# Mutating a nanobody against a Paramecium ubiquitin-like protein

The target is a ubiquitin-like domain-containing protein from Paramecium sonneborni, or possibly one domain of it.

Target sequence: MNQNITLLISCQEKGKIYNIEIDADSLVEELIAEFTELLNASNQSVSFLYHQRRLEPKQSFRSQGVVKGSQLELILKHHGGYIIFNQNE

The binder is a nanobody (VHH) of 120 residues.

Starting design: EVQLAESGGGLVEPGGSLRLSCAASGRISAIDSTGWGRQAPGKQRELVATITRSGTLIYVDSVKGRFTISRDNAKNTVYLQMNSLKPEDTAVYYCNARYDDPLGVSEESWGQGTQVTVSS

Folding the sequences together gives this model.
Amino acid sequence: MNQNITLLISCQEKGKIYNIEIDADSLVEELIAEFTELLNASNQSVSFLYHQRRLEPKQSFRSQGVVKGSQLELILKHHGGYIIFNQNE
Amino acid sequence: EVQLAESGGGLVEPGGSLRLSCAASGRISAIDSTGWGRQAPGKQRELVATITRSGTLIYVDSVKGRFTISRDNAKNTVYLQMNSLKPEDTAVYYCNARYDDPLGVSEESWGQGTQVTVSS
């Protein structure tokens, strides 16, 4: 039996729902990275909401109260021209 | 670069099963994730399932509980076990790998596709 937790992730912007099996002790930033690549979102930021709170990327799912069967909302934040221009520094 | 070779497609009755295989070669150590997309006639290609380097599994909701992705690292092969197949699963299934090139730029490779047809 796999000891991962299962998560339901809804992405309203893409109109998609995803089912995830992941180690609850993984850092949230690891899943952020995977969805950034999966959604081709290199010019965007990916974040997850749980109970309307943004999950901290450098903390685990478990430490933030995420349990088996939790539902998360995936938020894509598009970078505007200003943000891209200023990142040349 | 990463090369991908799919196999295992075919014609099957509703409720049946198929197992797809995807063998990777080339810069396989750079692969961050491998998975499957599918494209039905007249539709856009959609994600089906992905397995990451760390072992995270990602499925589109429509295949939850019916499809299982797995990996054999010794063979550099990823599998998609498809159970309880439905006519709406009919599509060309493509293996996909995402990896970074030596400069850190994200790249992806797709296989040639294998037809899965579910009909009575």

The target's site includes a strand, K16 to I22, and a helical face bearing acidic E30, E34 and E37 beside hydrophobic L31, F35 and L38. Numbering is sequential along each chain and follows no antibody scheme.

All structures here, and all judgments of whether a mutation strengthens, weakens or preserves binding, are computed rather than measured. Each mutant is made from and compared with the best design so far, called the reference.

## D32N, G55N and R98H

Binder D32 lies near target E37, G55 grazes target N4 and E21, and R98 packs against target E37 and L38 while hydrogen-bonding to the E37 backbone. What do D32N, G55N and R98H do to binding?

They enhance predicted binding, and this mutant becomes the reference. N32 brushes target E34 and E37, N55 makes a backbone hydrogen bond with target N4, H98 rests on E37, and binder T50 meets L38. Removing an acid beside E37 plausibly relieves repulsion, but no single mutation can be credited.

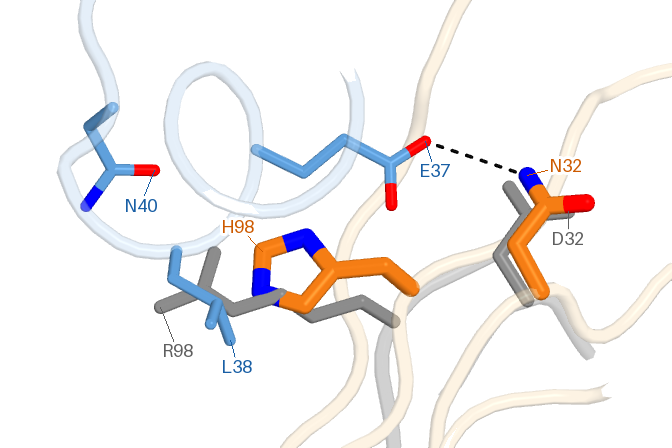
R98H and D32N near target E37, L38 and N40, with old side chains gray, new ones orange and target residues blue. These views use one predicted model apiece and draw its polar contacts as dashes; the text follows the consensus of the predictions, so the two can differ.

## T56N

Binder T56, in CDR2, rests against target I22. Would the T56N mutant bind less well than the reference?

No, it is predicted to bind about as well, and the reference stands. N56 keeps the I22 contact and hydrogen-bonds to target E34, while binder L47 and I58 lose their packing against target L38. The gains and losses may cancel.

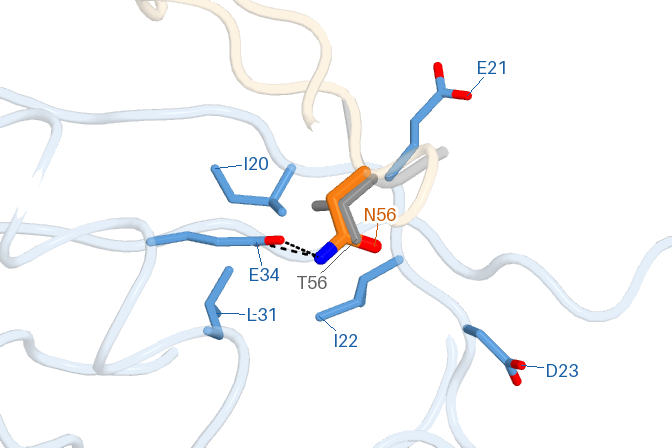
T56N with target I20 to D23, L31 and E34.

## I58N, S106T and E108D

Binder I58 nestles against target I20, F35 and L38, while S106 and E108 in CDR3 skim target E37 and N40, respectively. Are I58N, S106T and E108D a gain, a loss or a wash?

A large predicted loss, with no reliably modelled complex. A polar amide in a hydrophobic patch is a likely cause, though the other mutations may contribute.

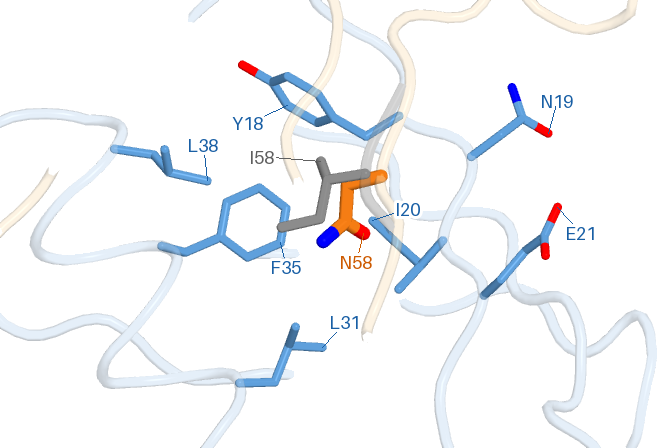
I58N, laid onto the reference pose, near target Y18, I20, F35 and L38.

## T56E

Binder T56 offers target I22 a small, neutral side chain. What is the likely effect of T56E?

A large loss is predicted, and the binder cannot be placed with confidence. Glutamate is longer than the tolerated asparagine, and its charge may be repelled by target E34.

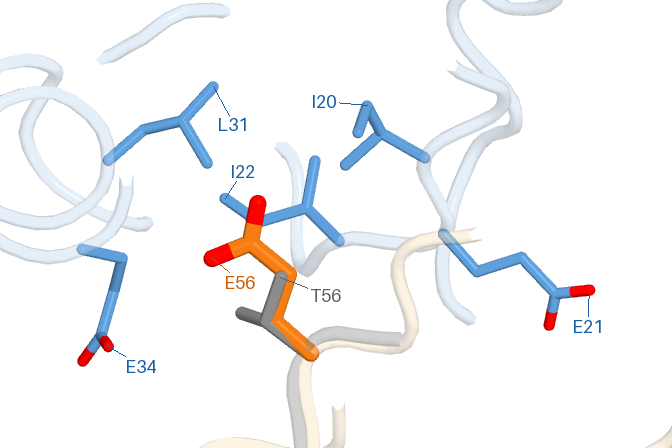
T56E, laid onto the reference pose, near target E21, I22 and E34.

## S33L

Binder S33, in CDR1, only grazes target E34 and E37. In what direction, if any, would S33L move binding?

Upward, by prediction, and the mutation joins the reference. L33 packs against target E34, E37 and L38. Binder N32 also settles against E37, and binder T52 and S54 gain hydrogen bonds to E34. Leucine probably fills space that serine leaves open, covering L38 and the nonpolar stems of the glutamates.

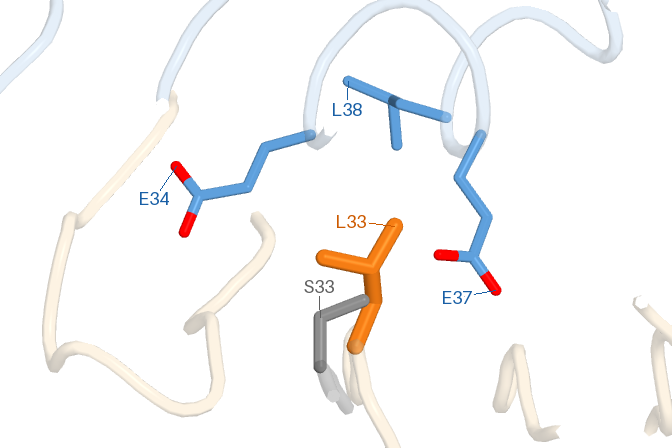
S33L with target E34, E37 and L38.

## E108Y

Binder E108 makes only glancing contact with target N40. What does E108Y do to binding?

It greatly impairs predicted binding. Y108 merely brushes target E37 and L38, while binder H98 loses its L38 packing and its hydrogen bond to the E37 backbone. The bulky ring may displace H98, a cost apparently not repaid by ending the close approach of binder D100 to like-charged E37.

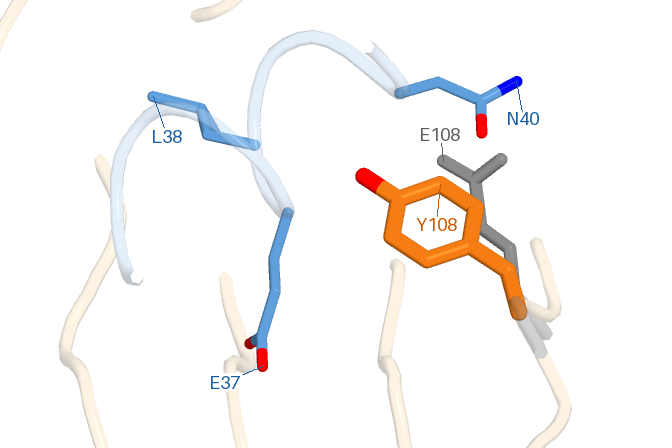
E108Y with target E37, L38 and N40.

## Y59S

Binder Y59 forms a backbone-to-backbone hydrogen bond with target N19. Would the Y59S mutant bind less well than the reference?

No, modelled binding is about the same, and the reference keeps tyrosine. S59 makes the same bond, which uses no side-chain atoms, so the ring appears dispensable.

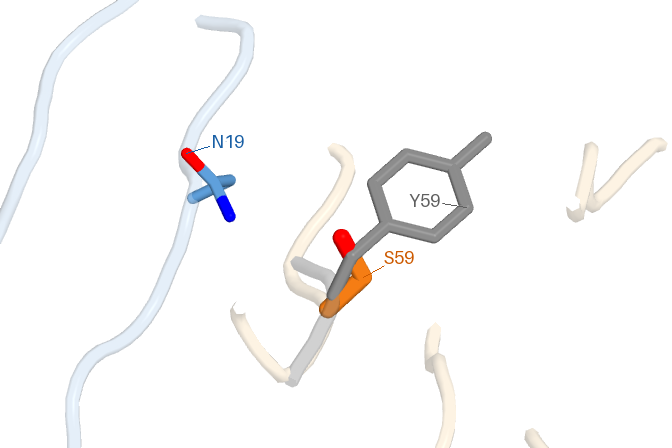
Y59S with target N19.

## I58L, Y59Q and S106R

Binder I58 contacts target Y18, I20, F35 and L38, Y59 pairs with target N19, and S106 now hydrogen-bonds to target E37. Gain, loss or wash for I58L, Y59Q and S106R?

A large computed loss. L58 misses L38, Q59 keeps the backbone bond, and R106 forms a salt bridge with E37, while binder N32 loses its hold on E37. Leucine may fit the patch less well, or arginine may disturb CDR1; this mutant cannot separate the two.

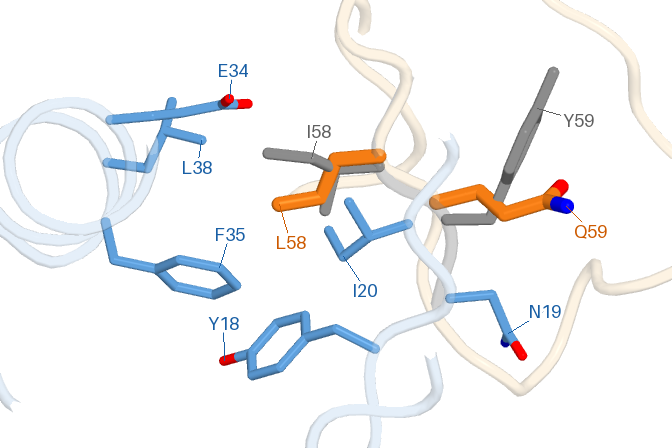
I58L and Y59Q with target Y18, N19, I20, F35 and L38.

## I58V, Y59W and S106G

Binder I58 covers the hydrophobic patch, while Y59 bonds to target N19 and S106 to target E37. What is the likely effect of I58V, Y59W and S106G?

Predicted binding drops sharply. V58 keeps the same partners and W59 adds packing along the strand, but G106 loses E37, and binder D61 and K64 stop packing against target I17 and N19. Those losses, or a looser fit by the smaller valine, may outweigh what tryptophan adds.

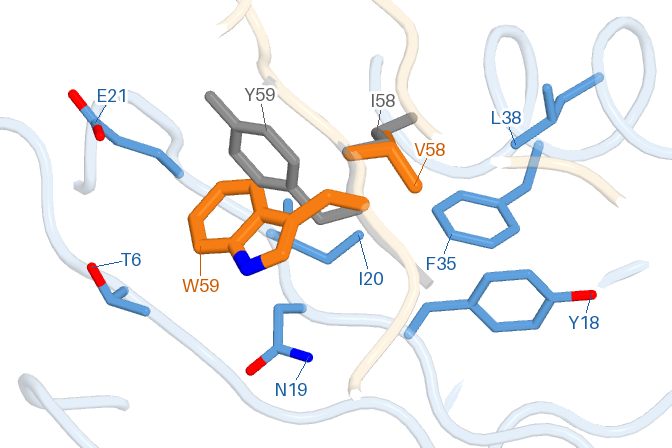
I58V and Y59W with target T6, Y18 to E21, F35 and L38.

## N32T, S54T and T56M

Binder N32 packs against and hydrogen-bonds to target E37, S54 bonds to target E34, and T56 touches target I22. Which way, if any, would N32T, S54T and T56M move binding?

Far downward, in the prediction. T32 keeps only the hydrogen bond, T54 scarcely reaches E34, and M56 spreads over target I20, I22, L31 and E34. Binder L33 loses its E34 packing and T52 its E34 bond, so disruption around that glutamate is a plausible cause.

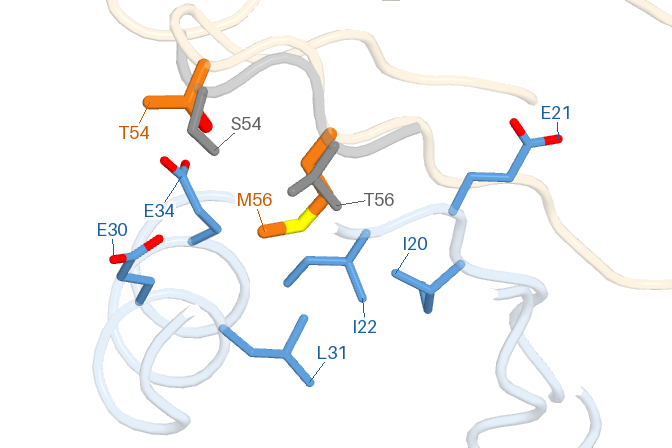
T56M and S54T with target I20, I22, E30, L31 and E34.

## I58K

Binder I58 sits among target Y18, I20, F35 and L38. What does I58K do to binding?

It severely impairs predicted binding, leaving no trustworthy arrangement of the complex. Burying a charge among nonpolar side chains is costly, which probably explains why this mutation alone does so much damage.

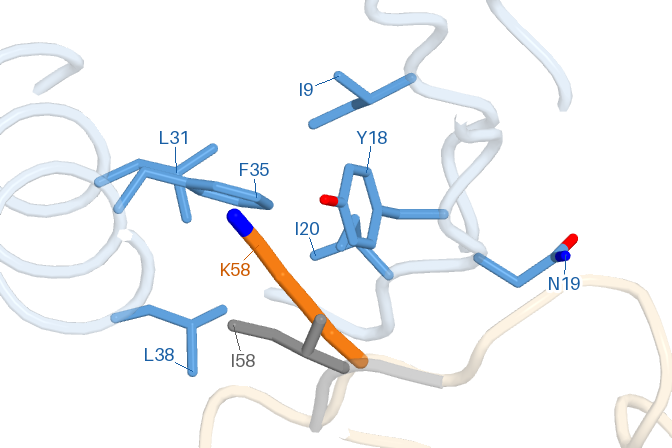
I58K, laid onto the reference pose, near target Y18, I20, F35 and L38.

## T56Q, Y59R and S106D

Binder T56, Y59 and S106 contact target I22, N19 and E37, respectively. Would a mutant with T56Q, Y59R and S106D bind less well than the reference?

Yes, far less well by prediction, and its placement is uncertain. Aspartate may repel E37 and glutamine may be too long for position 56, but there are no dependable contacts to check either idea against.

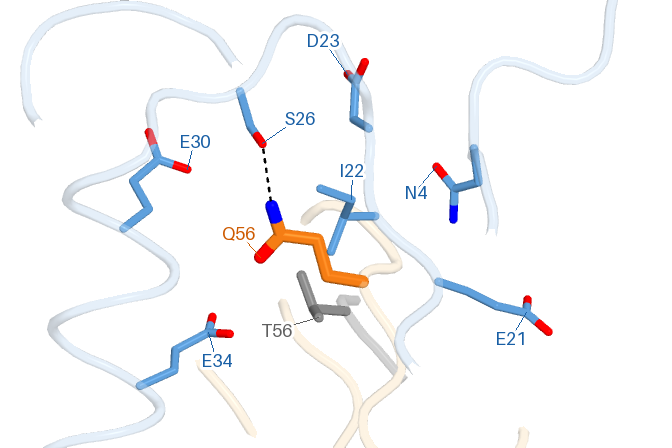
T56Q with target I22, D23, S26, E30 and E34.

## S54N, L57F and Y59N

Binder S54 bonds to target E34, L57 packs against target E21 and pairs with its backbone, and Y59 pairs with target N19. Do S54N, L57F and Y59N amount to a gain, a loss or a wash?

A predicted loss. All three new residues preserve these interactions, so the contacts do not explain the result.

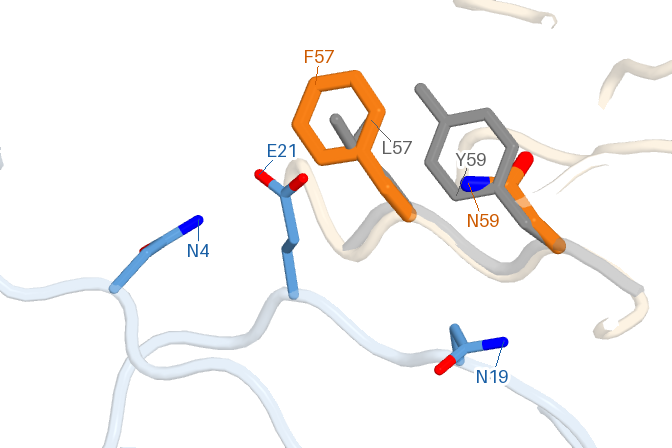
L57F and Y59N with target N4, N19 and E21.

## L33A

Binder L33 lies across target E34, E37 and L38. What is the likely effect of L33A?

A large loss of binding is expected. A33 hardly reaches E34. Binder N32 and L47 lose packing against E37 and L38, respectively, and binder T52 loses its E34 bond. Like serine, alanine seems too short to cover the helix and support the neighboring contacts.

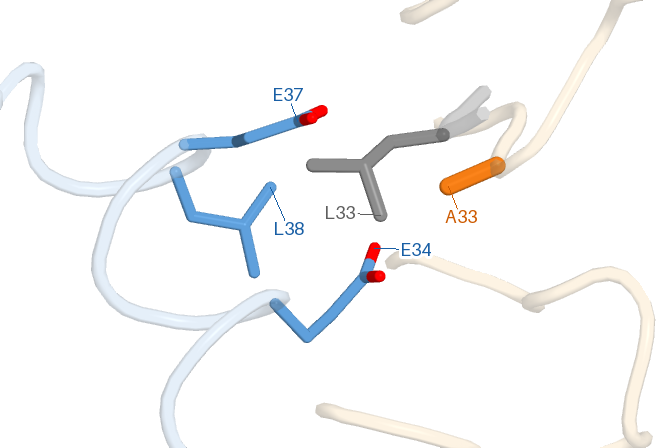
L33A with target E34, E37 and L38.

## I28V, L33A and P102E

Binder I28 and P102 have no lasting target contact, whereas L33 rests on target E34, E37 and L38. In what direction, if any, would I28V, L33A and P102E move binding?

Steeply downward, as modelled. V28 and E102 make no steady contact, A33 only skims E34, and binder T52 and S54 lose their bonds to it. Given its effect alone, L33A is probably enough to account for this.

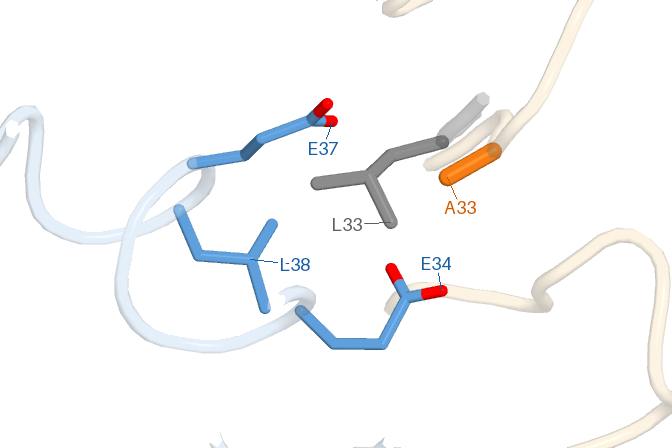
L33A in the triple mutant, with target E34, E37 and L38.

## Y59V

Binder Y59 holds target N19 through the backbone. What does Y59V do to binding?

It impairs predicted binding, although V59 keeps the bond. The contacts do not show why valine fares worse than serine, but a backbone contact evidently does not make every side chain acceptable.

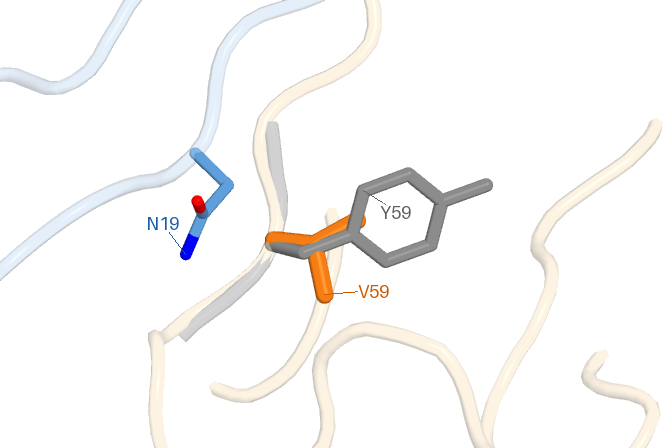
Y59V with target N19.

## T56R

Binder T56 leans on target I22. Would the T56R mutant bind less well than the reference?

Yes, it is predicted to bind much less well. R56 keeps I22, hydrogen-bonds to target S26 and forms salt bridges with target E30 and E34. However, binder L33 and L57 lose packing against target E34 and E21. Since glutamate also fares badly here and asparagine is tolerated, length may matter more than the sign of the charge.

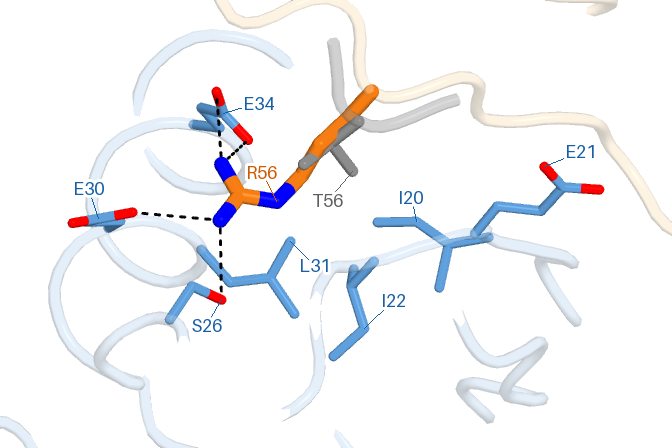
T56R with target I22, S26, E30 and E34.

## T52I, S54N and E108R

Binder T52 and S54 both hydrogen-bond to target E34, and E108 grazes target N40. Gain, loss or wash for T52I, S54N and E108R?

A large predicted loss. I52 still packs against E34, but neither it nor N54 bonds there. R108 bonds to the backbone of target E37, while binder N32 and L33 lose their grip on that residue. Weakened contact with both glutamates may be responsible.

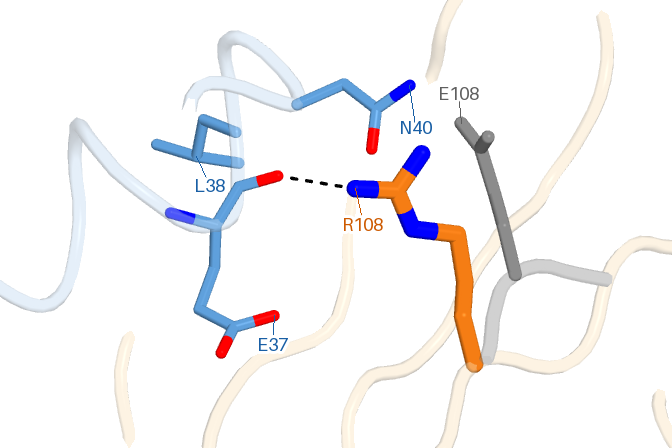
E108R with target E37, L38 and N40.

## L33Y, I58E and E108Y

Binder L33 covers target E34, E37 and L38, I58 meets target Y18, I20, F35 and L38, and E108 brushes target N40. What is the likely effect of L33Y, I58E and E108Y?

Computed binding falls steeply, and no convincing complex emerges. E108Y is already damaging alone, and I58E probably adds the cost of a buried charge. The part played by L33Y is unknown.

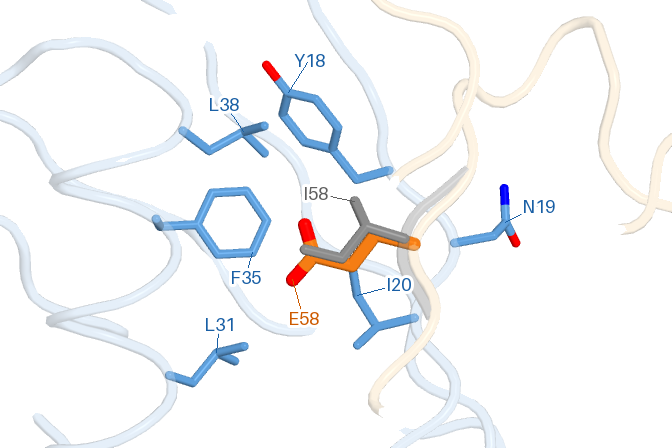
I58E, laid onto the reference pose, near target Y18, I20, F35 and L38.

## The final design and what the target wants

The best design carries D32N, S33L, G55N and R98H. It is predicted to bind far better than the starting design, and its interface is modelled with confidence.

Final design: EVQLAESGGGLVEPGGSLRLSCAASGRISAINLTGWGRQAPGKQRELVATITRSNTLIYVDSVKGRFTISRDNAKNTVYLQMNSLKPEDTAVYYCNAHYDDPLGVSEESWGQGTQVTVSS

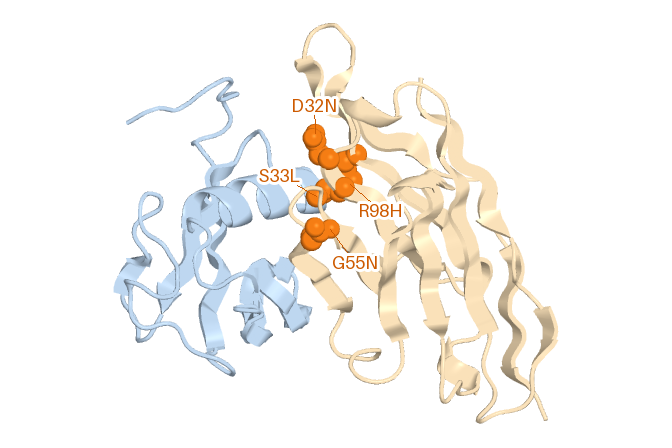
The final complex, with the target pale blue, the binder pale orange and the side chains that differ from the start as orange spheres.

The predictions favor a binder that pairs with the target's strand and packs against its helix. The backbones of binder L57, Y59 and D61 bond to target E21, N19 and I17, and binder E46 forms a salt bridge with target K16. Two hydrophobic binder side chains appear central: isoleucine at 58, against target Y18, I20, F35 and L38, and leucine at 33, across target E34, E37 and L38.

Around them, the predictions favor modest polar side chains, with binder T52 and S54 bonding to target E34, and binder N32, H98 and S106 to target E37, although none of these positions is tested alone. Binder position 56 suits compact, neutral threonine or asparagine, and 59 accepts tyrosine or serine better than valine.

The predictions argue against charge at binder position 58, a small residue at 33, long side chains at 56 and tyrosine at 108. They also give no reward for arginines that reach this acidic helix at the expense of existing packing.